The target is a VRR-NUC domain-containing protein.

Target sequence: MASGFQNRIKREYEKKGYKVIKLAKTNANGITDLMCLKDGKSIFIESKEANDSLKELQKYRIDELKALGFDAFCLQDGKGRVYG

Starting antibody Fv, numbered sequentially along each chain: VH: QVQLVQSGAEVKKPGSSVKVSCKASGGTLGDYLVGWVRQAPGQGLEWVGSVIADYGMINYARKFQGRVTITADKSSNIAYMELTSLRFEDTAVYYCARDLDIYTDDGDPELTLTMAVWGQGTTVTVSS VL: QSALTQPPSASGSPGQSVTISCTGTYNDDVDIDKISWYQQHAGKVPKLMIFEVNQRASGVPDRFSGSKSGNTASLTVSGLQAEDEADYYCSSVNIFSLRLVFGGGTKLTVL

Predicted complex (target, then binder):
């Protein structure tokens, strides 16, 4: 079965030495899809397929994580970093 | 099958420190969550702190902040918990535990953030 | 006081079903708690029974099951056996802080 864009992001960060945890299975509303751990820090990544859009609640959660000192952003297939 | 073997019982004076070791065999520690949990006589389980050593993630319960240091040595496959400024209420059995081995559909290991494999416990008695 | 509240005791007769509750305090807009259940016989080390709300750990009989509704997780033991007499603890992890908490424990007595 072909991997989605989220799995491609996961593999790319694993190659960079991150431990990648998928949050979707346990996700509360609006939080990002991935949490990446390295060197005592957490990065939160929302993934969007090419024809999807970033919702206002998801923008709010990314802003909230950044205010708490975490790196957080949205990647969209074919467009790169589109928010955060 | 991973097994965790802890160092032996300790009797300590108030104000001193204790360092408990937890050695893994049949598996690794560094890329998994390793937790430390204590249980005072007749009491419930209390989380002390956790580490994911290969990724530098270290977290302590607020009650122990400033008195506990949790480390792991990847090369020896041993985790440590050191508790300082010991008090009578620190008398407890101290357990180490490691996260479960689970693999995704893609065959990649996954972190479940649970404590699936437990050491035998180390009794620490604080007595004057 | 624990952020996860369990009844201090529960009981049942052999063959019956018993349900142990674990109720959390919700205090933010994100709920990513992972609920696990641990069994501890007197004088023994704890054993993971259920993780991720309803997944049985390896070797755990299917008469142990977990569920969650709202802010309450439940462990159900069906076909109760004498060997099920033990203390039971729920736990949760905050995915952002990676901090864990245990419930206060429930002593299950088989009558």
């Amino acid at each position: 079965m072909a991997s989605g864009f989220q799995n491609r992001i996961k593999r790319e960060y694993e190659k960079k030495g991150y431990k990648v945890i998928k949050l979707a299975k346990t996700n509360a509303n609006g939080i990002t899809d991935l949490m990446c751990l390295k060197d005592g820090k957490s990065i939160f990544i929302e993934s969007k397929e090419a024809n999807d859009s970033l919702k206002e609640l998801q923008k709010y959660r990314i802003d909230e994580l950044k205010a708490l000192g975490f790196d957080a952003f949205c990647l969209q297939d074919g467009k790169g970093r589109v928010y955060g | 099958q991973v097994q965790l073997v802890q160092s032996g019982a300790e009797v300590k004076k108030p104000g001193s420190s204790v360092k408990v070791s937890c050695k893994a065999s049949g598996g690794t520690l560094g890329d998994y969550l390793v937790g430390w949990v204590r249980q005072a006589p007749g009491q419930g389980l209390e989380w002390v702190g956790s580490v994911i050593a290969d990724y530098g993630m270290i977290n302590y319960a607020r009650k122990f902040q400033g008195r506990v240091t949790i480390t792991a040595d990847k090369s020896s496959n041993i985790a440590y918990m050191e508790l300082t400024s010991l008090r009578f209420e620190d008398t407890a059995v101290y357990y180490c535990a490691r996260d479960l081995d689970i693999y995704t559909d893609d065959g990649d290991p996954e972190l479940t953030l649970t404590m699936a494999v437990w050491g035998q416990g180390t009794t620490v008695t604080v007595s004057s | 006081q624990s952020a996860l509240t369990q009844p201090p005791s529960a009981s049942g007769s052999p063959g019956q079903s018993v349900t142990i509750s674990c109720t959390g305090t919700y205090n933010d807009d994100v709920d990513i708690d992972k609920i696990s259940w641990y069994q501890q016989h007197a004088g023994k080390v704890p054993k993971l029974m259920i993780f991720e709300v309803n997944q049985r750990a390896s070797g755990v009989p299917d008469r142990f099951s977990g569920s969650k509704s709202g802010n309450t997780a439940s462990l159900t033991v069906s076909g109760l056996q004498a060997e099920d007499e033990a203390d039971y603890y729920c736990s949760s992890v905050n995915i952002f802080s990676l901090r864990l908490v245990f419930g206060g424990g429930t002593k299950l007595t088989v009558l």

All structures and binding changes described here come from computational prediction, and none has been measured in the lab.

The first step pairs heavy-chain D106M with light-chain D29E, and predicted binding holds steady. Aspartate and methionine at 106, in CDR-H3, both just graze target N7, while neither acid at 29, in CDR-L1, finds a lasting partner. The template, meaning the best design so far, remains the starting Fv.

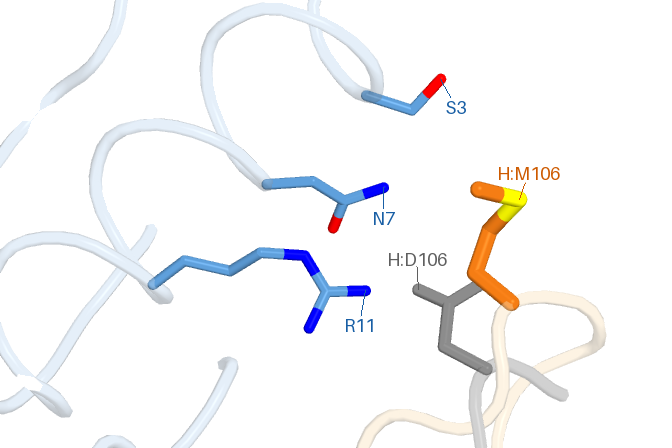
Heavy-chain D106M near target S3, N7 and R11, with the old side chain gray, the new one orange and target residues blue. In every panel, a dashed line is a polar contact in that particular model; the text counts only contacts that most of the models share.

Light-chain V30W and K34Y together have a neutral predicted effect. Position 30 makes no stable contact as valine or tryptophan. The lysine at 34 only brushes target T26, whereas the tyrosine lies against A24 and hydrogen-bonds to its backbone. That added contact brings the pair no clear advantage, so the template stays.

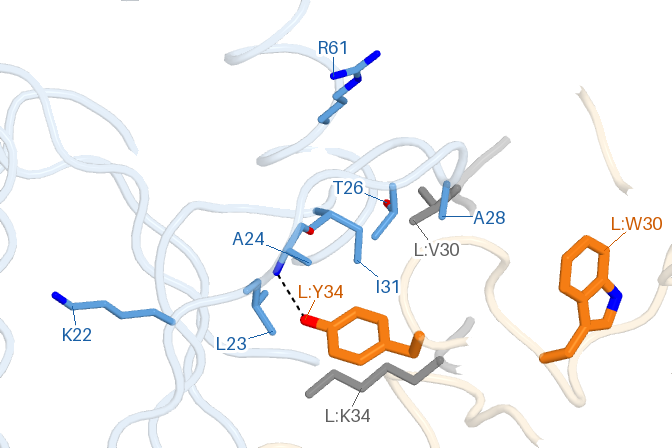
Light-chain V30W and K34Y with target K22, L23, A24, T26, A28, I31 and R61.

With heavy-chain D31G and Y55F, the binder is predicted to be much looser than the template, and no reliable pose emerges. In the template, heavy-chain D31 in CDR-H1 grazes target K19. Heavy-chain Y55 in CDR-H2 rests on target Y18, K19 and L37 and makes backbone-to-backbone hydrogen bonds with D39 and G40. One change removes a charge and adds flexibility, the other removes a hydroxyl, and this step cannot separate them. Neither is kept.

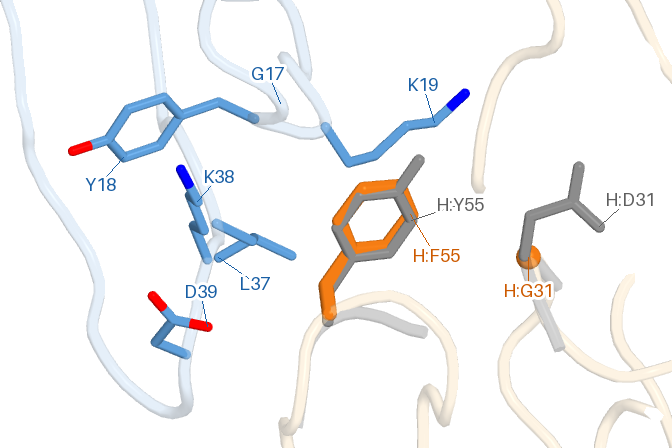
Heavy-chain D31G and Y55F beside target G17, Y18, K19, L37, K38 and D39.

Here light-chain I32L leaves expected binding where it was. The isoleucine's faint touch on target N27 disappears, the pose shifts, and light-chain F96 picks up target F70. Neither aliphatic side chain really engages the target from this CDR-L1 position, and the template is unchanged.

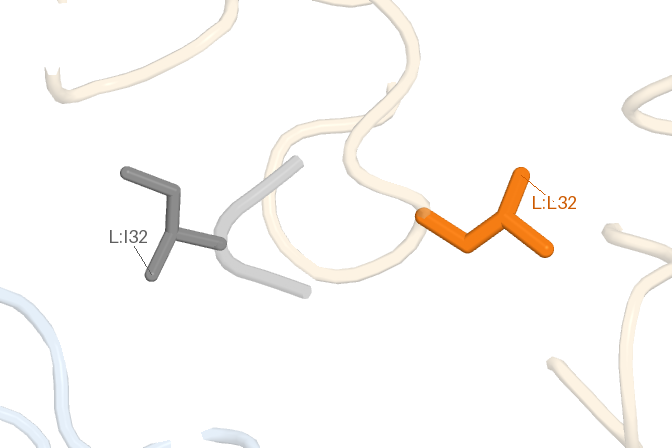
Light-chain I32L, with the old binder laid onto the new pose and no target residue close enough to draw.

The computed effect of heavy-chain E110W is neutral. The CDR-H3 glutamate has no persistent contact, while the tryptophan spreads over target A2, K10, V20, I21, K22 and L34. Backbone hydrogen bonds also appear from heavy-chain D31 to target K19 and from heavy-chain P109 to target K10, and heavy-chain L113 meets target I21. The contacts do not explain why so much new packing yields nothing, and the change is set aside.

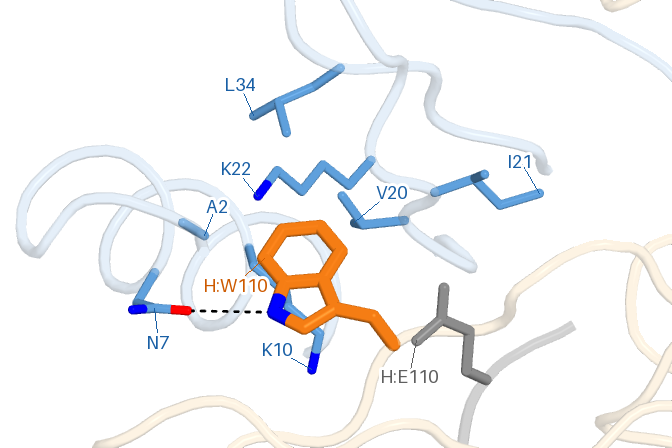
Heavy-chain E110W among target A2, N7, K10, V20, I21, K22 and L34.

Heavy-chain E110N gives a binder predicted to be much tighter than the template. Where the glutamate had no steady partner, the asparagine sits against target K22 and hydrogen-bonds to its backbone. Heavy-chain D108 gains a salt bridge to the same lysine, and light-chain F96 reaches target F70. Tryptophan also removed the charge without helping, so the likelier explanation is a short amide well placed to meet the edge of the target strand. This becomes the template.

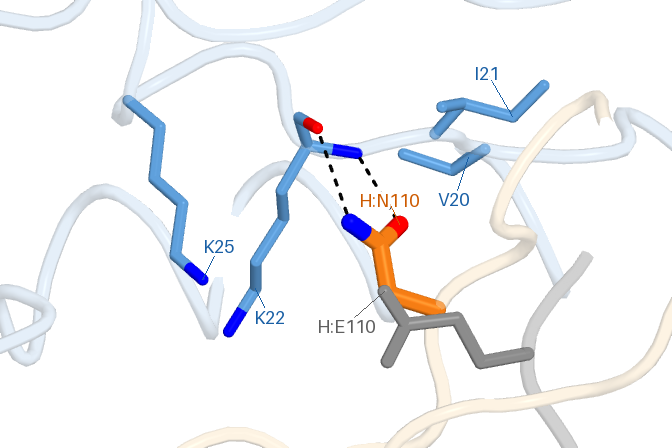
Heavy-chain E110N with target V20, I21, K22 and K25.

Here light-chain I32Y raises predicted binding. The isoleucine has no stable contact in this template, but the tyrosine lies against target A28, I31 and R61 and hydrogen-bonds to R61 and E64. It probably bridges a gap that isoleucine and leucine cannot, offering a ring to the nonpolar loop residues and a polar group to the charged helix. The change is carried forward.

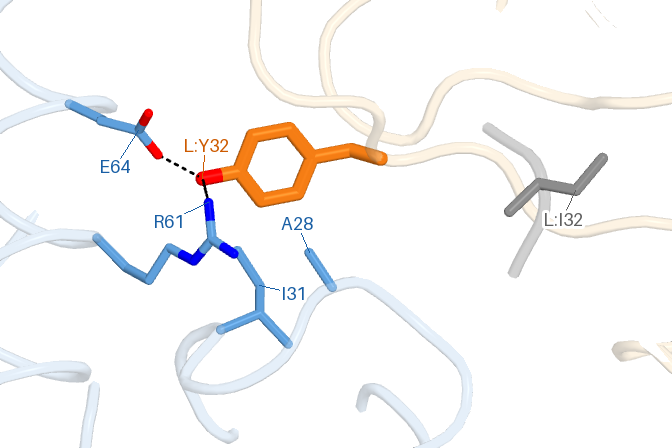
Light-chain I32Y with target A28, I31, R61 and E64, the old binder laid onto the new pose.

Light-chain I95V is neutral for predicted binding. Both side chains at this CDR-L3 position cover target L23 and I31, so the extra carbon seems dispensable. Light-chain F96 gains target I31, while light-chain Y32 loses that contact and its hydrogen bond to target R61. The salt bridge from heavy-chain D108 to target K22 also goes. The template keeps isoleucine.

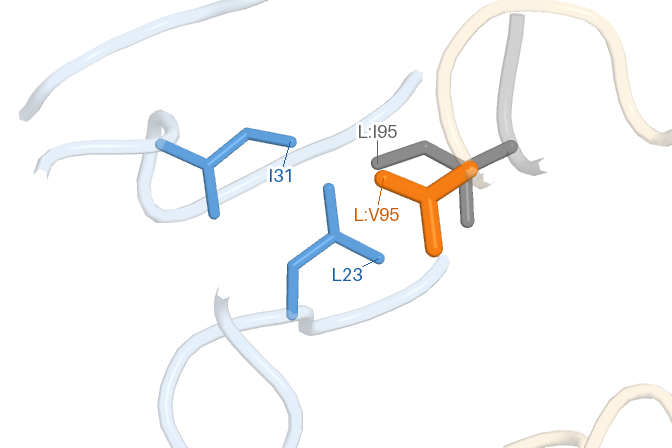
Light-chain I95V against target L23 and I31.

Heavy-chain Y55N is expected to bind far more loosely than the template, and the complex has no dependable pose. The tyrosine lies on target Y18 and K19 while its backbone pairs with D39 and G40. Asparagine has the same backbone groups, which suggests that the ring's packing is needed to hold this arrangement together. The tyrosine stays.

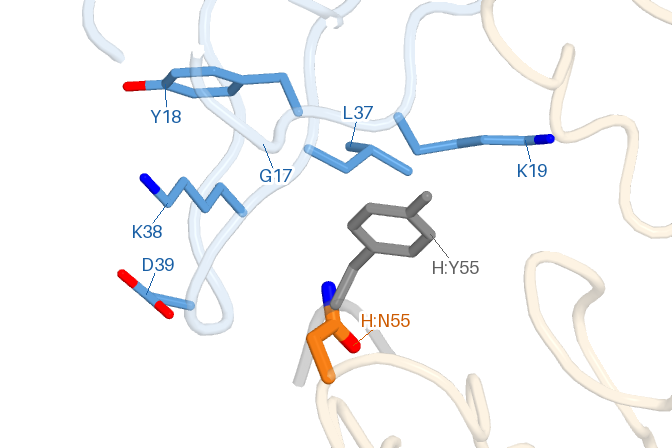
Heavy-chain Y55N laid onto the earlier design's pose, near target G17, Y18, K19, L37, K38 and D39.

Here heavy-chain L111A and light-chain F96V together raise modelled binding. The alanine in CDR-H3 keeps target I21 and gives up K19, and heavy-chain L113 now joins it on I21. The valine in CDR-L3 keeps target L65 and F70 and gives up L68, while light-chain Y32 lets go of target R61. Smaller hydrophobic side chains may let the loops settle more comfortably, though neither change can be credited alone. Both enter the template.

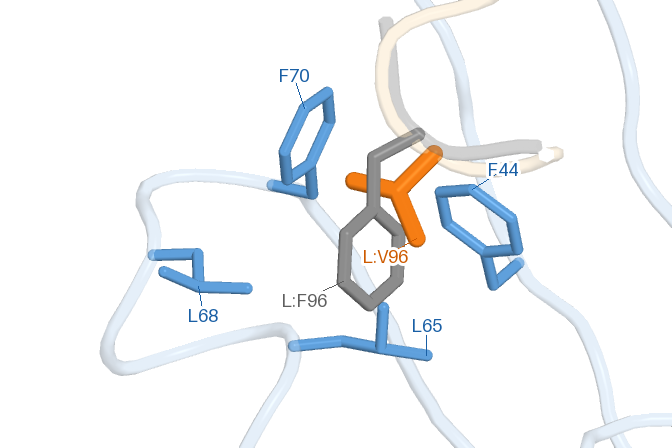
Light-chain F96V with target F44, L65, L68 and F70.

Combining heavy-chain D108E with light-chain Y32R has a neutral predicted effect. The aspartate forms salt bridges with target K10, R11 and K22, of which the glutamate retains only K10. The arginine trades the tyrosine's packing on target I31 and E64, and its hydrogen bond to E64, for a salt bridge with that glutamate. Heavy-chain I52 also meets target K19. Gains and losses may cancel, and the template stands.

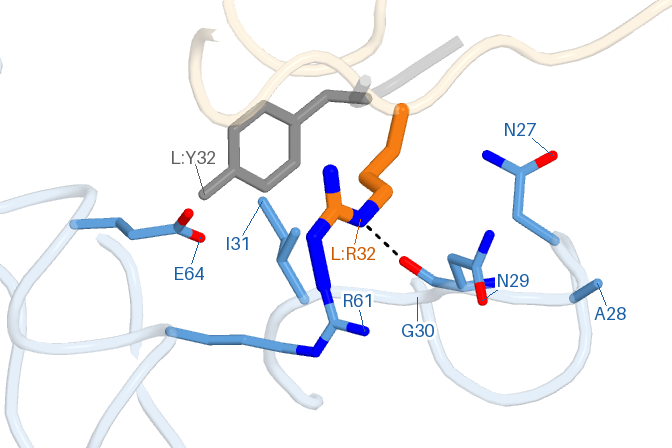
Light-chain Y32R with target N27, A28, N29, G30, I31, R61 and E64.

Heavy-chain Y55F on its own is predicted to be on par with the template, and is not adopted. The phenylalanine loses target L37 but keeps Y18, K19 and the backbone pairing with D39 and G40, and heavy-chain G56 adds a backbone bond to target G40. The hydroxyl therefore looks optional. That casts suspicion on heavy-chain D31G, or on the combination, for the earlier collapse, although the template has changed since.

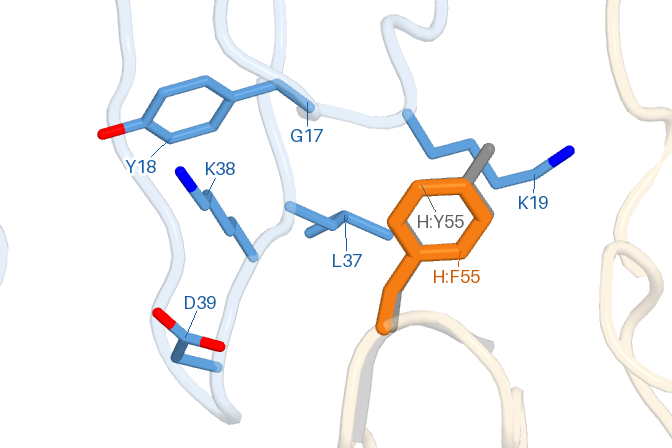
Heavy-chain Y55F beside target G17, Y18, K19, L37, K38 and D39.

Here heavy-chain Y55D and A111L sharply lower predicted binding, leaving no trustworthy pose. The template has the ring at 55 on target Y18, K19 and L37, and the alanine on target I21. Leucine at 111 was compatible with binding in earlier models, so the aspartate is the likelier cause, though it is not isolated. It removes the ring and may bring a negative charge close to target D39. Both changes are dropped.

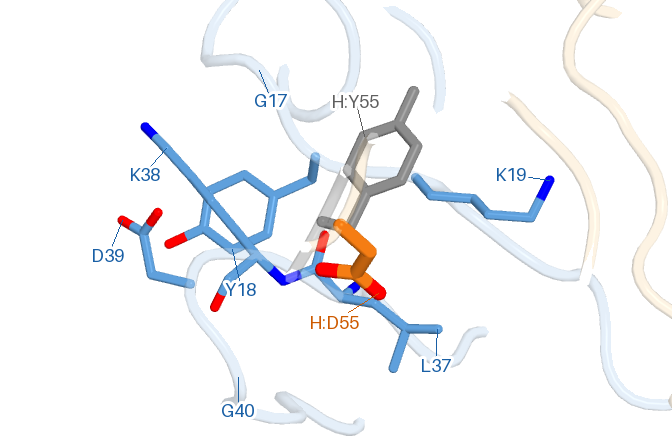
Heavy-chain Y55D laid onto the earlier design's pose, near target G17, Y18, K19, L37, K38, D39 and G40.

The modelled effect of heavy-chain G56S is neutral. The CDR-H2 glycine only skims target D39 and G40, whereas the serine rests on D39 and pairs its backbone with G40. Across the interface, light-chain D31 gains packing on target A28 and a salt bridge to R61. There seems to be room for a small side chain at 56 but no need for one, and the template keeps glycine.

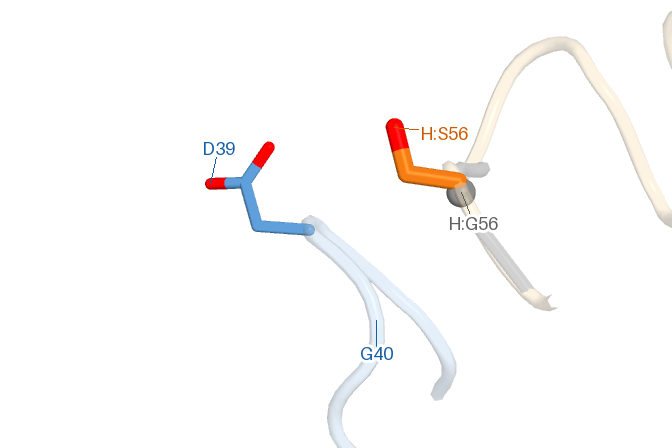
Heavy-chain G56S next to target D39 and G40.

Heavy-chain D108E alone should bind about as well as the template, according to the prediction. The longer acid holds the salt bridges to target K10 and R11 and loses the one to K22. This basic patch apparently accepts either length, and the aspartate remains.

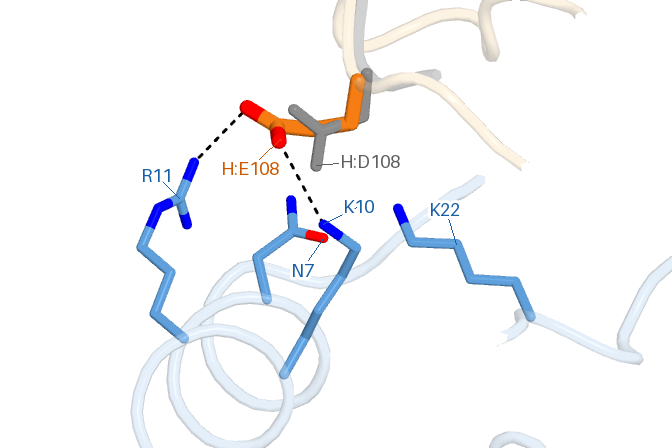
Heavy-chain D108E with target N7, K10, R11 and K22.

Here heavy-chain D108A with light-chain D29E keeps computed binding steady. The alanine gives up the salt bridges to target K10, R11 and K22, while the glutamate at 29, unlike the aspartate, comes faintly into touch with target Y60, R61 and E64. Such slight contacts seem unlikely to compensate, so the bridges probably contribute less than their appearance suggests. The template is retained.

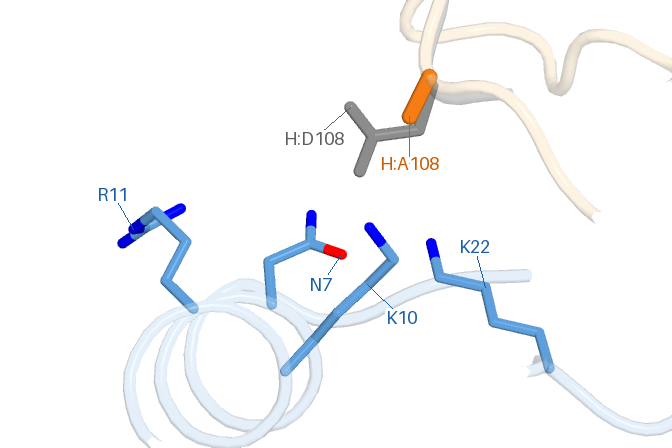
Heavy-chain D108A with target N7, K10, R11 and K22.

Heavy-chain Y55W is strongly unfavorable for predicted binding, and no convincing pose is found. The tyrosine fits against target Y18, K19 and L37 with its backbone bonded to D39 and G40, and the larger indole may be unable to do both. Since phenylalanine alone is tolerated and asparagine is not, the site appears to select for ring size and shape as well as aromatic character. The change is not kept.

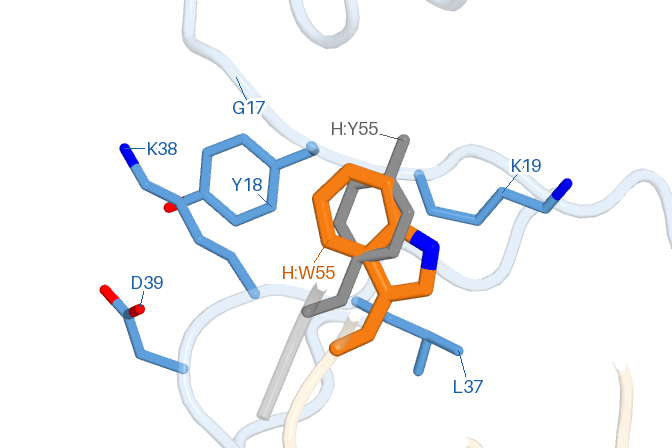
Heavy-chain Y55W beside target G17, Y18, K19, L37, K38 and D39.

The best design overall carries heavy-chain E110N and L111A with light-chain I32Y and F96V. It is predicted to bind far better than the starting Fv, through a confidently modelled interface.

Final sequence: VH: QVQLVQSGAEVKKPGSSVKVSCKASGGTLGDYLVGWVRQAPGQGLEWVGSVIADYGMINYARKFQGRVTITADKSSNIAYMELTSLRFEDTAVYYCARDLDIYTDDGDPNATLTMAVWGQGTTVTVSS VL: QSALTQPPSASGSPGQSVTISCTGTYNDDVDYDKISWYQQHAGKVPKLMIFEVNQRASGVPDRFSGSKSGNTASLTVSGLQAEDEADYYCSSVNIVSLRLVFGGGTKLTVL

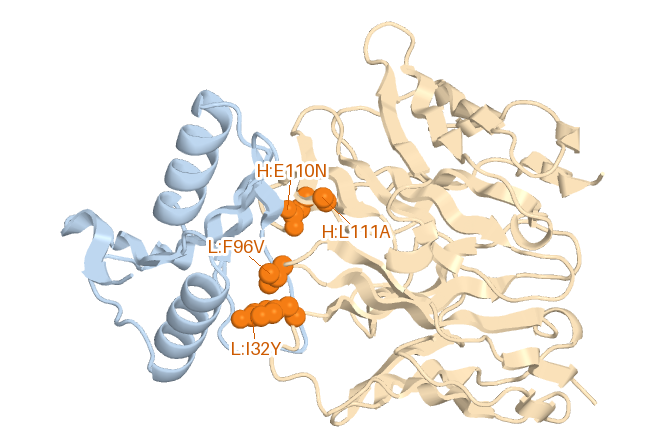
The final complex, with the target pale blue, the binder pale orange and side chains that differ from the start shown as orange spheres.

Against this target, the predictions favor tyrosine or phenylalanine at heavy-chain 55, lying on target Y18 and K19 with its backbone paired to D39 and G40, and flanked by heavy-chain M57 on target L37, G40 and K41. They favor a short amide at heavy-chain 110 that bonds to the backbone of target K22, and a tyrosine at light-chain 32 spanning target I31 and E64. Modest hydrophobic side chains suit the remaining patches: heavy-chain A111 and L113 on target I21, isoleucine or valine at light-chain 95 on target L23, and light-chain V96 on target L65 and F70.

The predictions argue against asparagine or tryptophan at heavy-chain 55, and probably aspartate too. They also suggest caution about glycine at heavy-chain 31, where the final design's aspartate makes a backbone hydrogen bond with target K19. An acid at heavy-chain 108 complements target K10, R11 and K22 but appears dispensable, and extra bulk or extra contacts do not by themselves improve predicted binding.